Reading the interface of a minibinder against a DUF982 protein

The starting design is an 87-residue minibinder with three helices, and it lays the first of them across a mostly helical patch of its target, a DUF982 domain-containing protein from Phyllobacteriaceae. Every structure and outcome described here comes from a model's prediction, and none from an experiment.

Target sequence: MFLEAVVRTKRFRKPVIIQPGRIDRDRVVASVSDAAEVLLKDWPRPEGKSRRAAIEACLAVIRGEKPPRIARQAFIAAAKEARILLGEEI

Starting binder sequence: SRRRLEAKLRAFRQAVLTASLTYETFASRAGDRPSGRMRRLLDELFRLIRRGERLLERDVSERVVATMERIAERFEEIYRELKRAAA

Folding the sequences together gives this model.
């Protein structure tokens, strides 16, 4: 099932800019896939309500239940809570 | 054929992200801690996908196919784990 599924990249209208660590370079988050990867693999603080909400939003967008802007909004909220948000409009 | 391999790797990447997001959501709502084994399987799967992407970027198609076979095997293991957890 998962291996045969057609999955399309869901892009954000405008990228979100974050800096996950103190010495990390800025990271451009331009799609739901980018956001999911950051939330799962590169998140500086492992637990938080906003992180989990963003994970759920990303999943809903991937499933086609919500538009990409919902995941973008939730990701921004999570990045603010984690204090890694640099910009949400380039 | 390169485009076909790229499309398969893209599909695998989305599938592992979907599985990882689902697992995180399920564990959180159930109050369970993520299984160490499941977490390690998903992490390994993500690394294999990135390896396949790097190999394809360098046009090492034979090794990409071998990597994809490993990816498929890991997905079967994860699928069985998820079915057991749902029972």
């Amino acid at each position: 099932m998962f291996l045969e599924a057609v999955v399309r990249t869901k892009r954000f209208r405008k990228p979100v800019i974050i800096q996950p660590g103190r010495i990390d370079r800025d990271r451009v988050v331009a799609s739901v896939s980018d956001a999911a990867e950051v939330l799962l693999k590169d998140w500086p603080r492992p637990e938080g309500k906003s992180r989990r909400a963003a994970i759920e939003a990303c999943l809903a967008v991937i499933r086609g239940e919500k538009p990409p802007r919902i995941a973008r909004q939730a990701f921004i909220a999570a990045a603010k809570e984690a204090r890694i948000l640099l910009g949400e409009e380039i | 054929s390169r485009r076909r391999l790229e499309a398969k790797l893209r599909a695998f990447r989305q599938a592992v992200l979907t599985a990882s997001l689902t697992y995180e959501t399920f564990a959180s709502r159930a109050g369970d801690r993520p299984s160490g084994r499941m977490r390690r399987l998903l992490d390994e799967l993500f690394r294999l996908i990135r390896r396949g992407e790097r190999l394809l970027e360098r046009d090492v198609s034979e090794r990409v196919v071998a990597t994809m076979e490993r990816i498929a095997e890991r997905f079967e293991e994860i699928y069985r784990e998820l079915k057991r957890a749902a029972a």

At the centre of the interface, binder Leu21 nestles among target Ala36, Leu40, Ile55, Cys58 and Leu59. Along the same helix, Gln14 meets target Val7 and Ser33, Leu17 lies against target Ser33 and Glu37, and Ser20 and Glu24 both rest on target Leu40. Around them, binder Arg13, Glu24 and Arg29 form salt bridges with target Glu37, Arg51 and Glu56, respectively, and binder Ser28 hydrogen-bonds to target Arg52. The second helix reaches target Glu37 and Lys41, and the third touches target Leu3.

Each mutant carries one swap in the binder and is compared with the parent, meaning the best design up to that point.

What happens when Leu21Trp puts a larger side chain in the middle of the first helix? The mutant is predicted to bind more weakly, and leucine stays. Leucine fits the hydrophobic pocket around target Leu40, Ile55 and Cys58, whereas with tryptophan the model cannot place the binder reliably. Both side chains are hydrophobic, so the likely trouble is the size and rigidity of the indole ring.

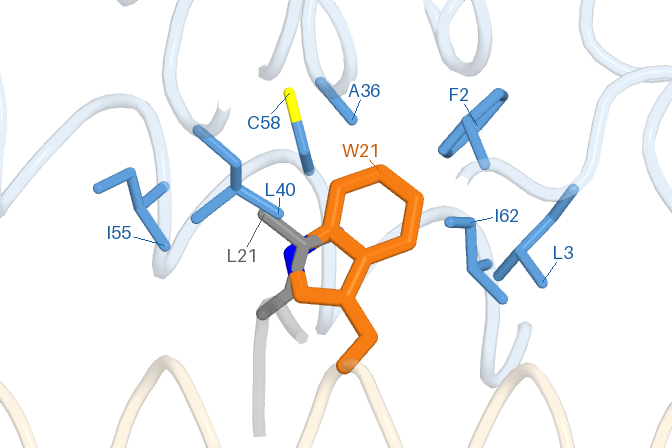
Leu21Trp is shown with the old side chain in gray, the new one in orange and target residues, including Ala36, Leu40, Ile55 and Cys58, in blue. In every panel, a dashed line is a polar contact in that particular model; a bond that most other predictions lack is treated as absent in the text.

How does Gln14Thr, two turns earlier on that helix, fare? Predicted binding is about the same, and the parent is kept. Glutamine lies against target Val7 and hydrogen-bonds to Ser33, while the shorter threonine only grazes target Ile62. Giving up those contacts costs little, perhaps because a hydrogen bond to the target largely replaces one to water.

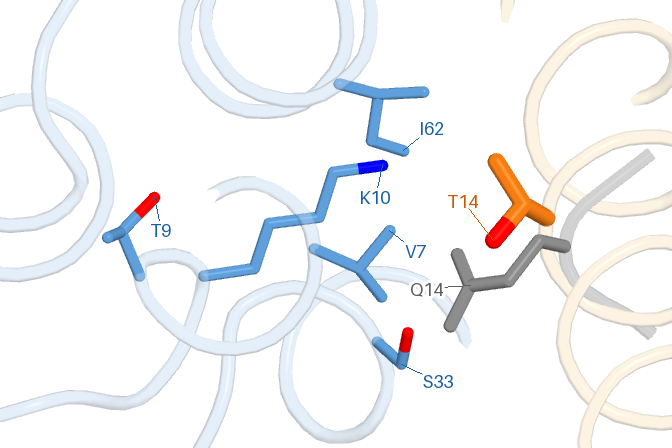
Gln14Thr appears with target Val7, Ser33 and Ile62 nearby.

Does the longer, more hydrophobic side chain of Thr18Met make a difference? By the model, the mutant is about as likely to bind as the parent, so the swap is dropped. Threonine just brushes target Leu59 and Ile62, and methionine settles firmly against Ile62. Meanwhile binder Phe46 loses its contact with target Glu37, so the gain and the loss may offset each other.

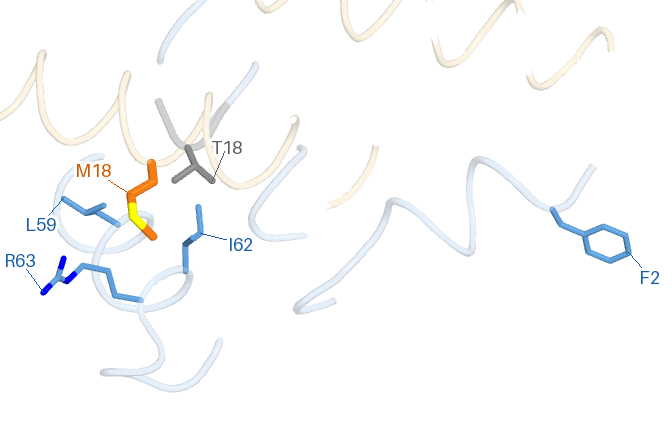
Thr18Met is drawn with target Phe2, Leu59, Ile62 and Arg63.

What about adding bulk to the first helix with Ala15Leu? This swap is predicted to be harmless but no help, and alanine remains. Alanine skims target Phe2, and leucine skims Phe2 and Val7 without seating against either. Binder Phe46 again comes away from target Glu37. Extra hydrophobic surface presumably earns little when it is not buried.

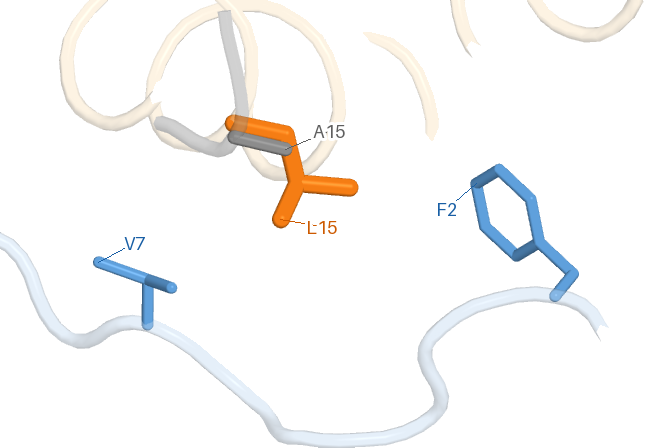
Ala15Leu is shown beside target Phe2 and Val7.

What follows when Ser20Gly removes a side chain from the first helix? The mutant is predicted to bind more tightly and becomes the parent. Serine rests on target Leu40, which glycine hardly reaches, but other contacts rearrange. Binder Arg13 now lies against target Ser33 and forms a salt bridge with Asp34, and binder Gln14 gains contact with target Ile62. In exchange, Gln14 loses its hydrogen bond to target Ser33, binder Ser28 sits less snugly against target Arg52, and binder Asp43 loses its salt bridge to target Lys41. Glycine usually destabilizes a helix, but here the space it frees may let the helix settle more comfortably.

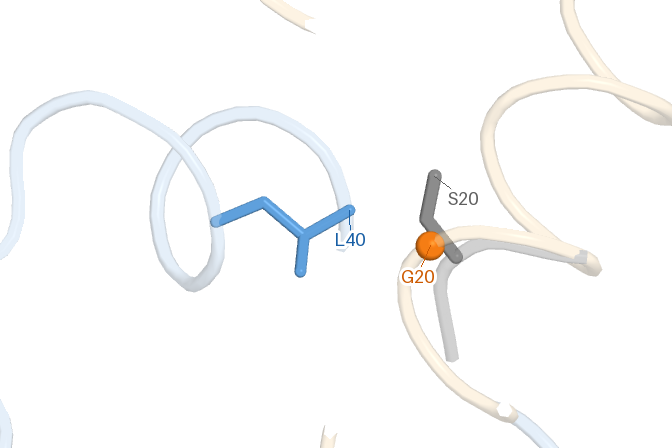
Ser20Gly is shown next to target Leu40.

How does the model respond to Ser28Tyr, near the end of the first helix? It finds the mutant far less likely to bind, and serine is retained. Serine hydrogen-bonds to target Arg52. Tyrosine leans against that arginine without the hydrogen bond, and the binder shifts on the target. Aromatic rings often pair well with arginine, but this one may be too large to fit without displacing the helix.

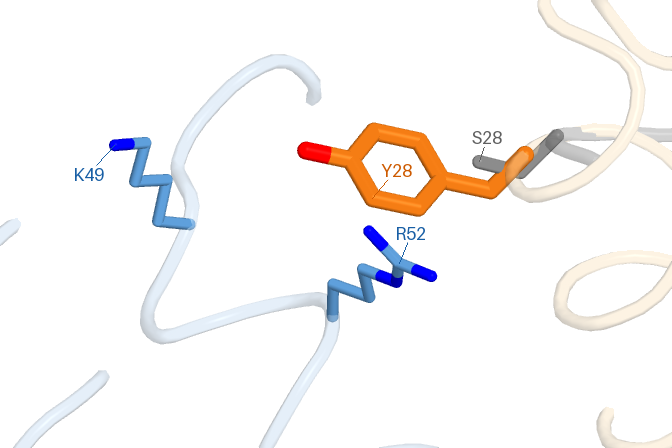
Ser28Tyr appears with target Lys49 and Arg52.

What does Leu21Pro do in the middle of the same helix? It is predicted to be very harmful and is discarded. Leucine's contacts in the target's hydrophobic pocket give way to a complex with no dependable arrangement. Proline reaches less far and lacks the backbone NH needed for a helical hydrogen bond, so it probably both empties the pocket and distorts the helix.

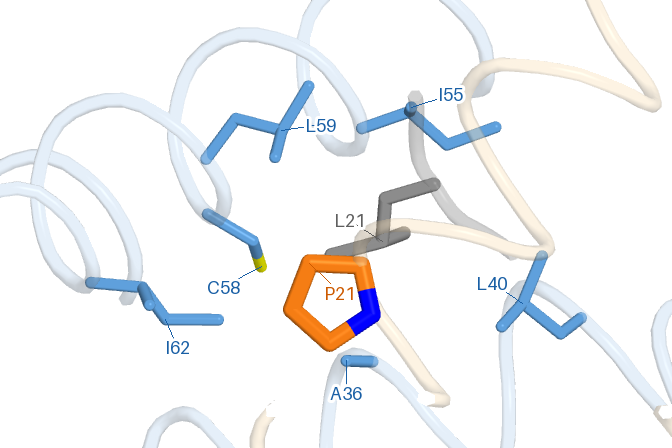
Leu21Pro is laid onto the parent's pose, among target Ala36, Leu40, Ile55, Cys58, Leu59 and Ile62.

Does Ala15Gly, which takes away a methyl group, change anything? Predicted binding is essentially unchanged, and the parent stands. Alanine's faint touch on target Phe2 disappears, and glycine makes no lasting contact. Since leucine is also neutral here, position 15 seems to lie at the margin of the interface, where size matters little.

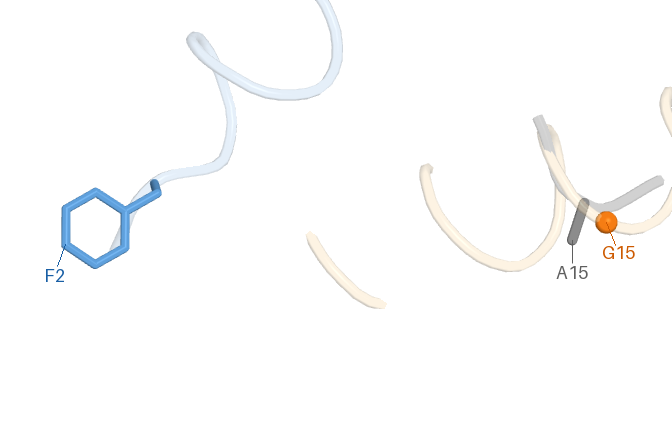
Ala15Gly is drawn beside target Phe2.

What comes of Glu24Gly, which removes a charged side chain from the first helix? The mutant is predicted to bind much more tightly, and it becomes the parent, carrying both Gly20 and Gly24. Glutamate lies across target Leu40 and Ile55 and forms a salt bridge with Arg51, whereas glycine only grazes Ile55. The binder shifts, bringing its Thr25 against target Glu56 and Leu59 and restoring the hydrogen bond from its Gln14 to target Ser33. Binder Arg13 gives up its contact with target Ser33 and its salt bridges to Asp34 and Glu37. A plausible reading is that glutamate props the helix away from a hydrophobic surface poorly suited to its charge, and that the new seating is worth more than the lost salt bridges.

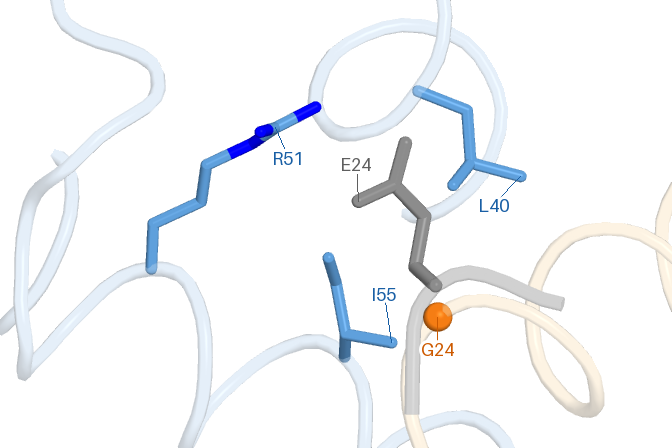
Glu24Gly is shown with target Leu40, Arg51 and Ile55.

On the third helix, what is the effect of Phe75Leu? The model rates the mutant no more or less likely to bind, so phenylalanine stays. Although Phe75 touches target Leu3 in the starting design, it has no consistent target contact in this parent, and neither does leucine. The aromatic ring appears dispensable in the present arrangement.

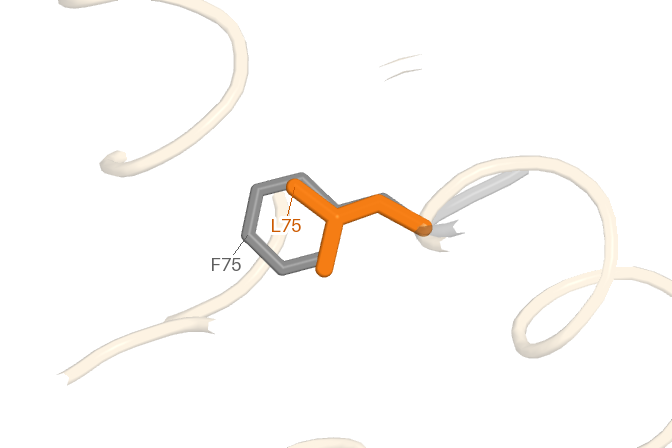
Phe75Leu is shown with no target residue close enough to draw.

And what of Glu76Ser, one position along? This mutant is predicted to bind more weakly, and glutamate is kept. In the parent, Glu76 forms a salt bridge with target Arg63. Serine is short and uncharged and holds no contact with the target, so the lost charge pair is the likely cause. Comparison with Glu24 suggests that a salt bridge's value depends on how well its side chains fit their surroundings.

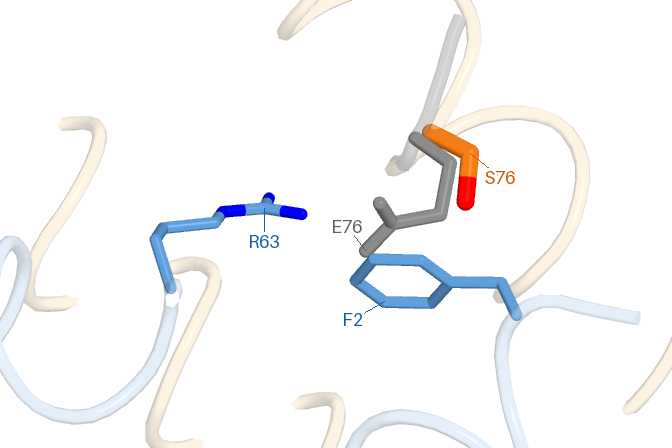
Glu76Ser appears with target Phe2 and Arg63.

Back on the first helix, how does Phe12Leu compare with the parent? It is predicted to bind about equally well and is not carried forward. Phenylalanine makes only glancing contact with target Leu3, and leucine makes none that persists. There is apparently little at this position to lose.

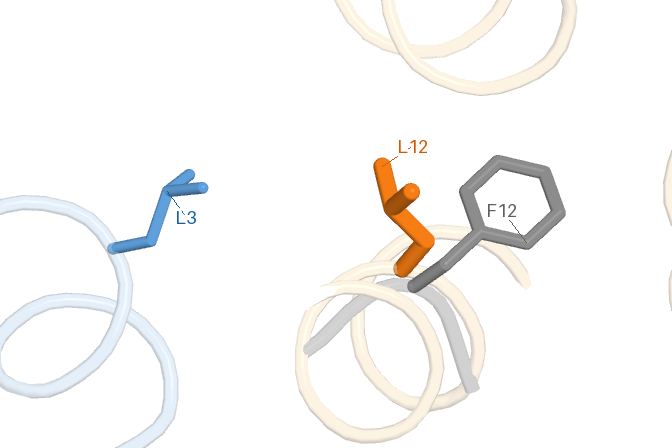
Phe12Leu is drawn near target Leu3.

What happens when Tyr79Leu makes a similar exchange on the third helix? The mutant is far less likely to bind, by the model, and tyrosine remains. Tyr79 lies against target Arg63, and with leucine the binder has no well-defined placement. A flat aromatic ring suits arginine's flat, positively charged end in a way that a branched aliphatic group cannot. Together with Glu76Ser, this points to target Arg63 as an anchor for the third helix.

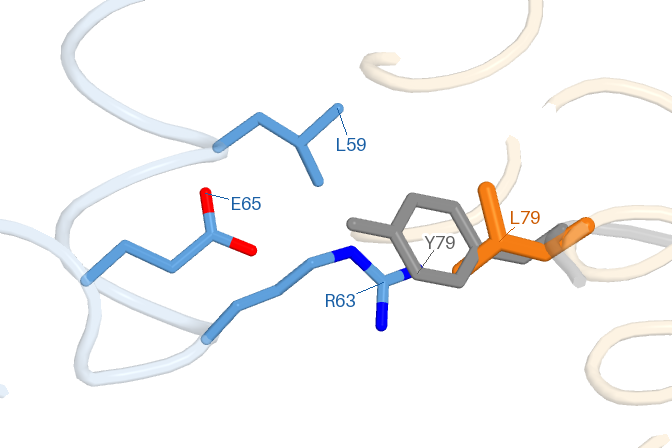
Tyr79Leu is shown with target Leu59, Arg63 and Glu65.

What does Gly20Ser, a return to the original residue, do in this parent? It is predicted to be neutral, so Gly20 is kept. Both glycine and serine now only brush target Leu40. Glycine's advantage appears while Glu24 is present, and the shift that accompanies Gly24 may leave enough room for serine. The worth of a swap can depend on its neighbours.

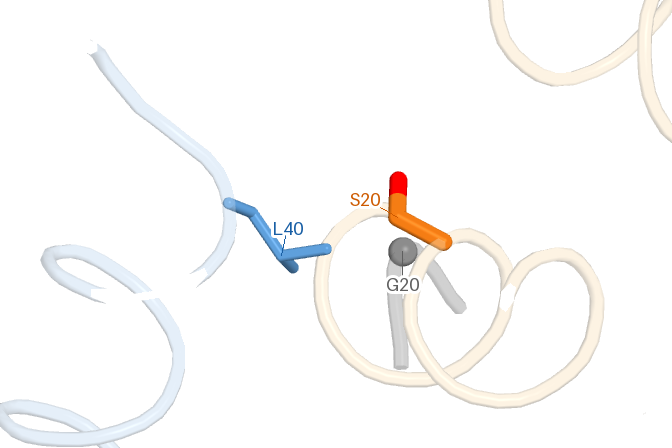
Gly20Ser appears beside target Leu40.

How does Leu21Glu, which introduces a negative charge at similar size, turn out? Binding is predicted to be much weaker, and the swap is rejected. The model no longer finds a convincing position for the binder, probably because burying a carboxylate among target Ala36, Leu40, Ile55, Cys58 and Leu59 strips away its water without offering a partner. With the tryptophan and proline results, this suggests the pocket selects for both shape and hydrophobicity.

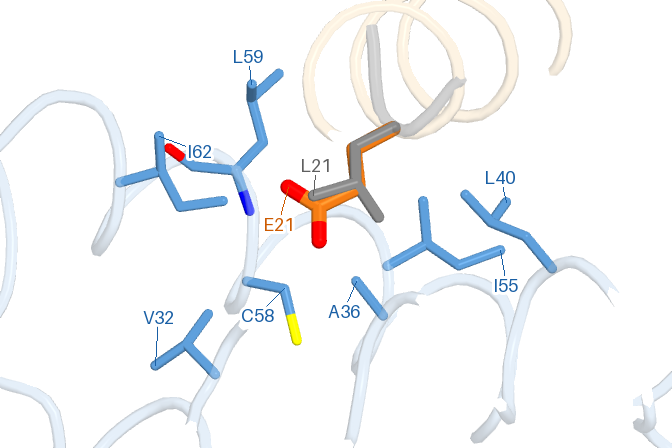
Leu21Glu is laid onto the parent's pose, with target residues including Ala36, Leu40, Ile55, Cys58 and Leu59.

What does the more flexible side chain of Leu17Met bring to the first helix? The swap is predicted to be harmless, with no gain, and leucine stays. Leucine contacts target Ser33, Ala36 and Glu37, while methionine keeps Ser33 and Ala36. Either hydrophobic side chain seems able to cover this surface adequately.

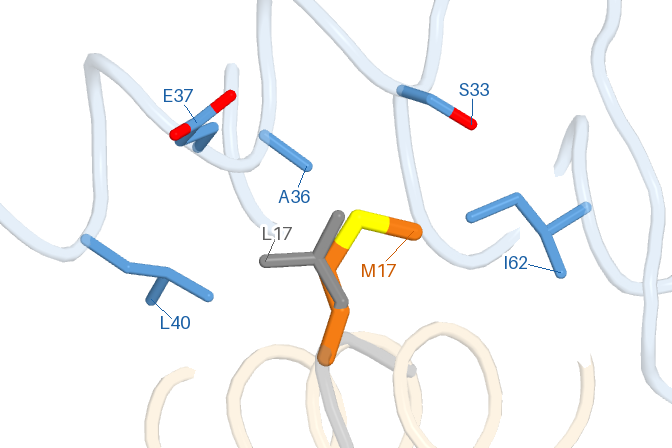
Leu17Met is drawn with target Ser33, Ala36, Glu37, Leu40 and Ile62.

Does reversing a charge on the third helix with Arg80Glu matter? By the model, the mutant is about as likely to bind as before, and the parent is unchanged. Neither arginine nor glutamate keeps up a contact with the target. Position 80 follows Tyr79, but each step along a helix turns the side chain by about 100 degrees, so adjacent residues can have very different roles.

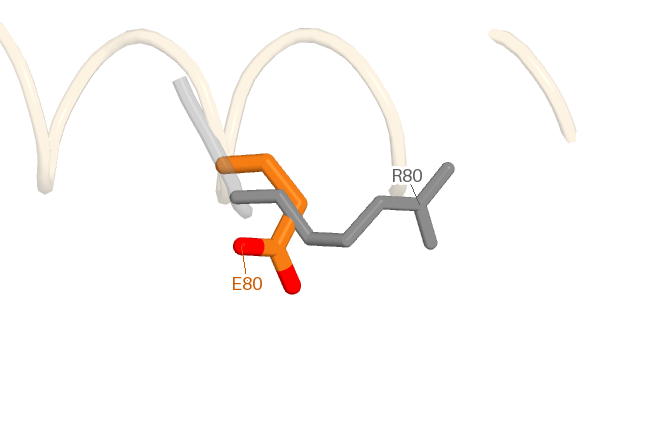
Arg80Glu is shown with no target residue in drawing range.

What is the result of Asp32Gly, in the loop after the first helix? It is predicted to be very harmful, and aspartate is retained. Neither residue has a sustained contact with the target, yet the binder takes up a different pose. Direct contacts do not explain this. Aspartate may help hold the loop in a shape that the more flexible glycine does not maintain.

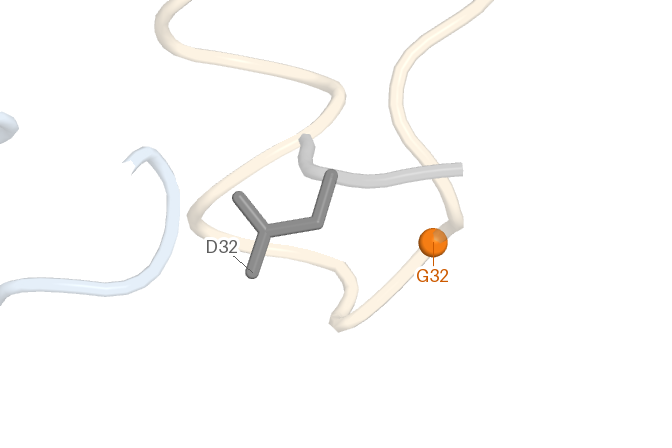
Asp32Gly is shown with the parent laid onto the mutant's pose and no target residue close enough to draw.

The best design overall is the starting binder with Ser20Gly and Glu24Gly. It is predicted to bind much more tightly than the start, and the model is confident of its interface.

Final binder sequence: SRRRLEAKLRAFRQAVLTAGLTYGTFASRAGDRPSGRMRRLLDELFRLIRRGERLLERDVSERVVATMERIAERFEEIYRELKRAAA

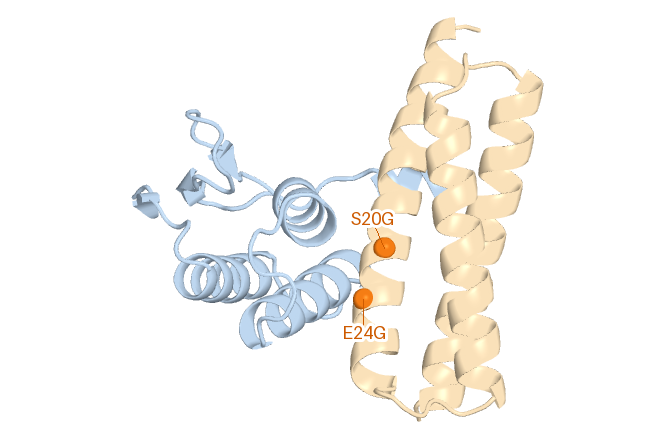
The whole final complex has the target in pale blue, the binder in pale orange and the positions that differ from the start as orange spheres.

Against this target, the predictions favor a helix that seats Leu21 in the pocket formed by target Ala36, Leu40, Ile55, Cys58 and Leu59. Beside it they accept leucine or methionine at binder position 17 and strongly prefer glycine to glutamate at 24, after which either glycine or serine serves at 20. Binder Thr25 then rests on target Glu56 and Leu59, and binder Arg29 pairs with Glu56. Toward the other end, binder Ala11 meets target Leu3, and Gln14, which threonine can replace, meets target Val7 and Ser33.

On the third helix, the predictions favor an acidic Glu76 and an aromatic Tyr79, both engaging target Arg63. Binder Lys83 adds a salt bridge to target Glu65, though no swap tests its worth. Binder positions 12, 15, 18, 75 and 80 tolerate the swaps tried. The predictions argue against tryptophan, proline or glutamate at 21, a bulky ring at 28, glycine at loop position 32, and giving up either partner of target Arg63.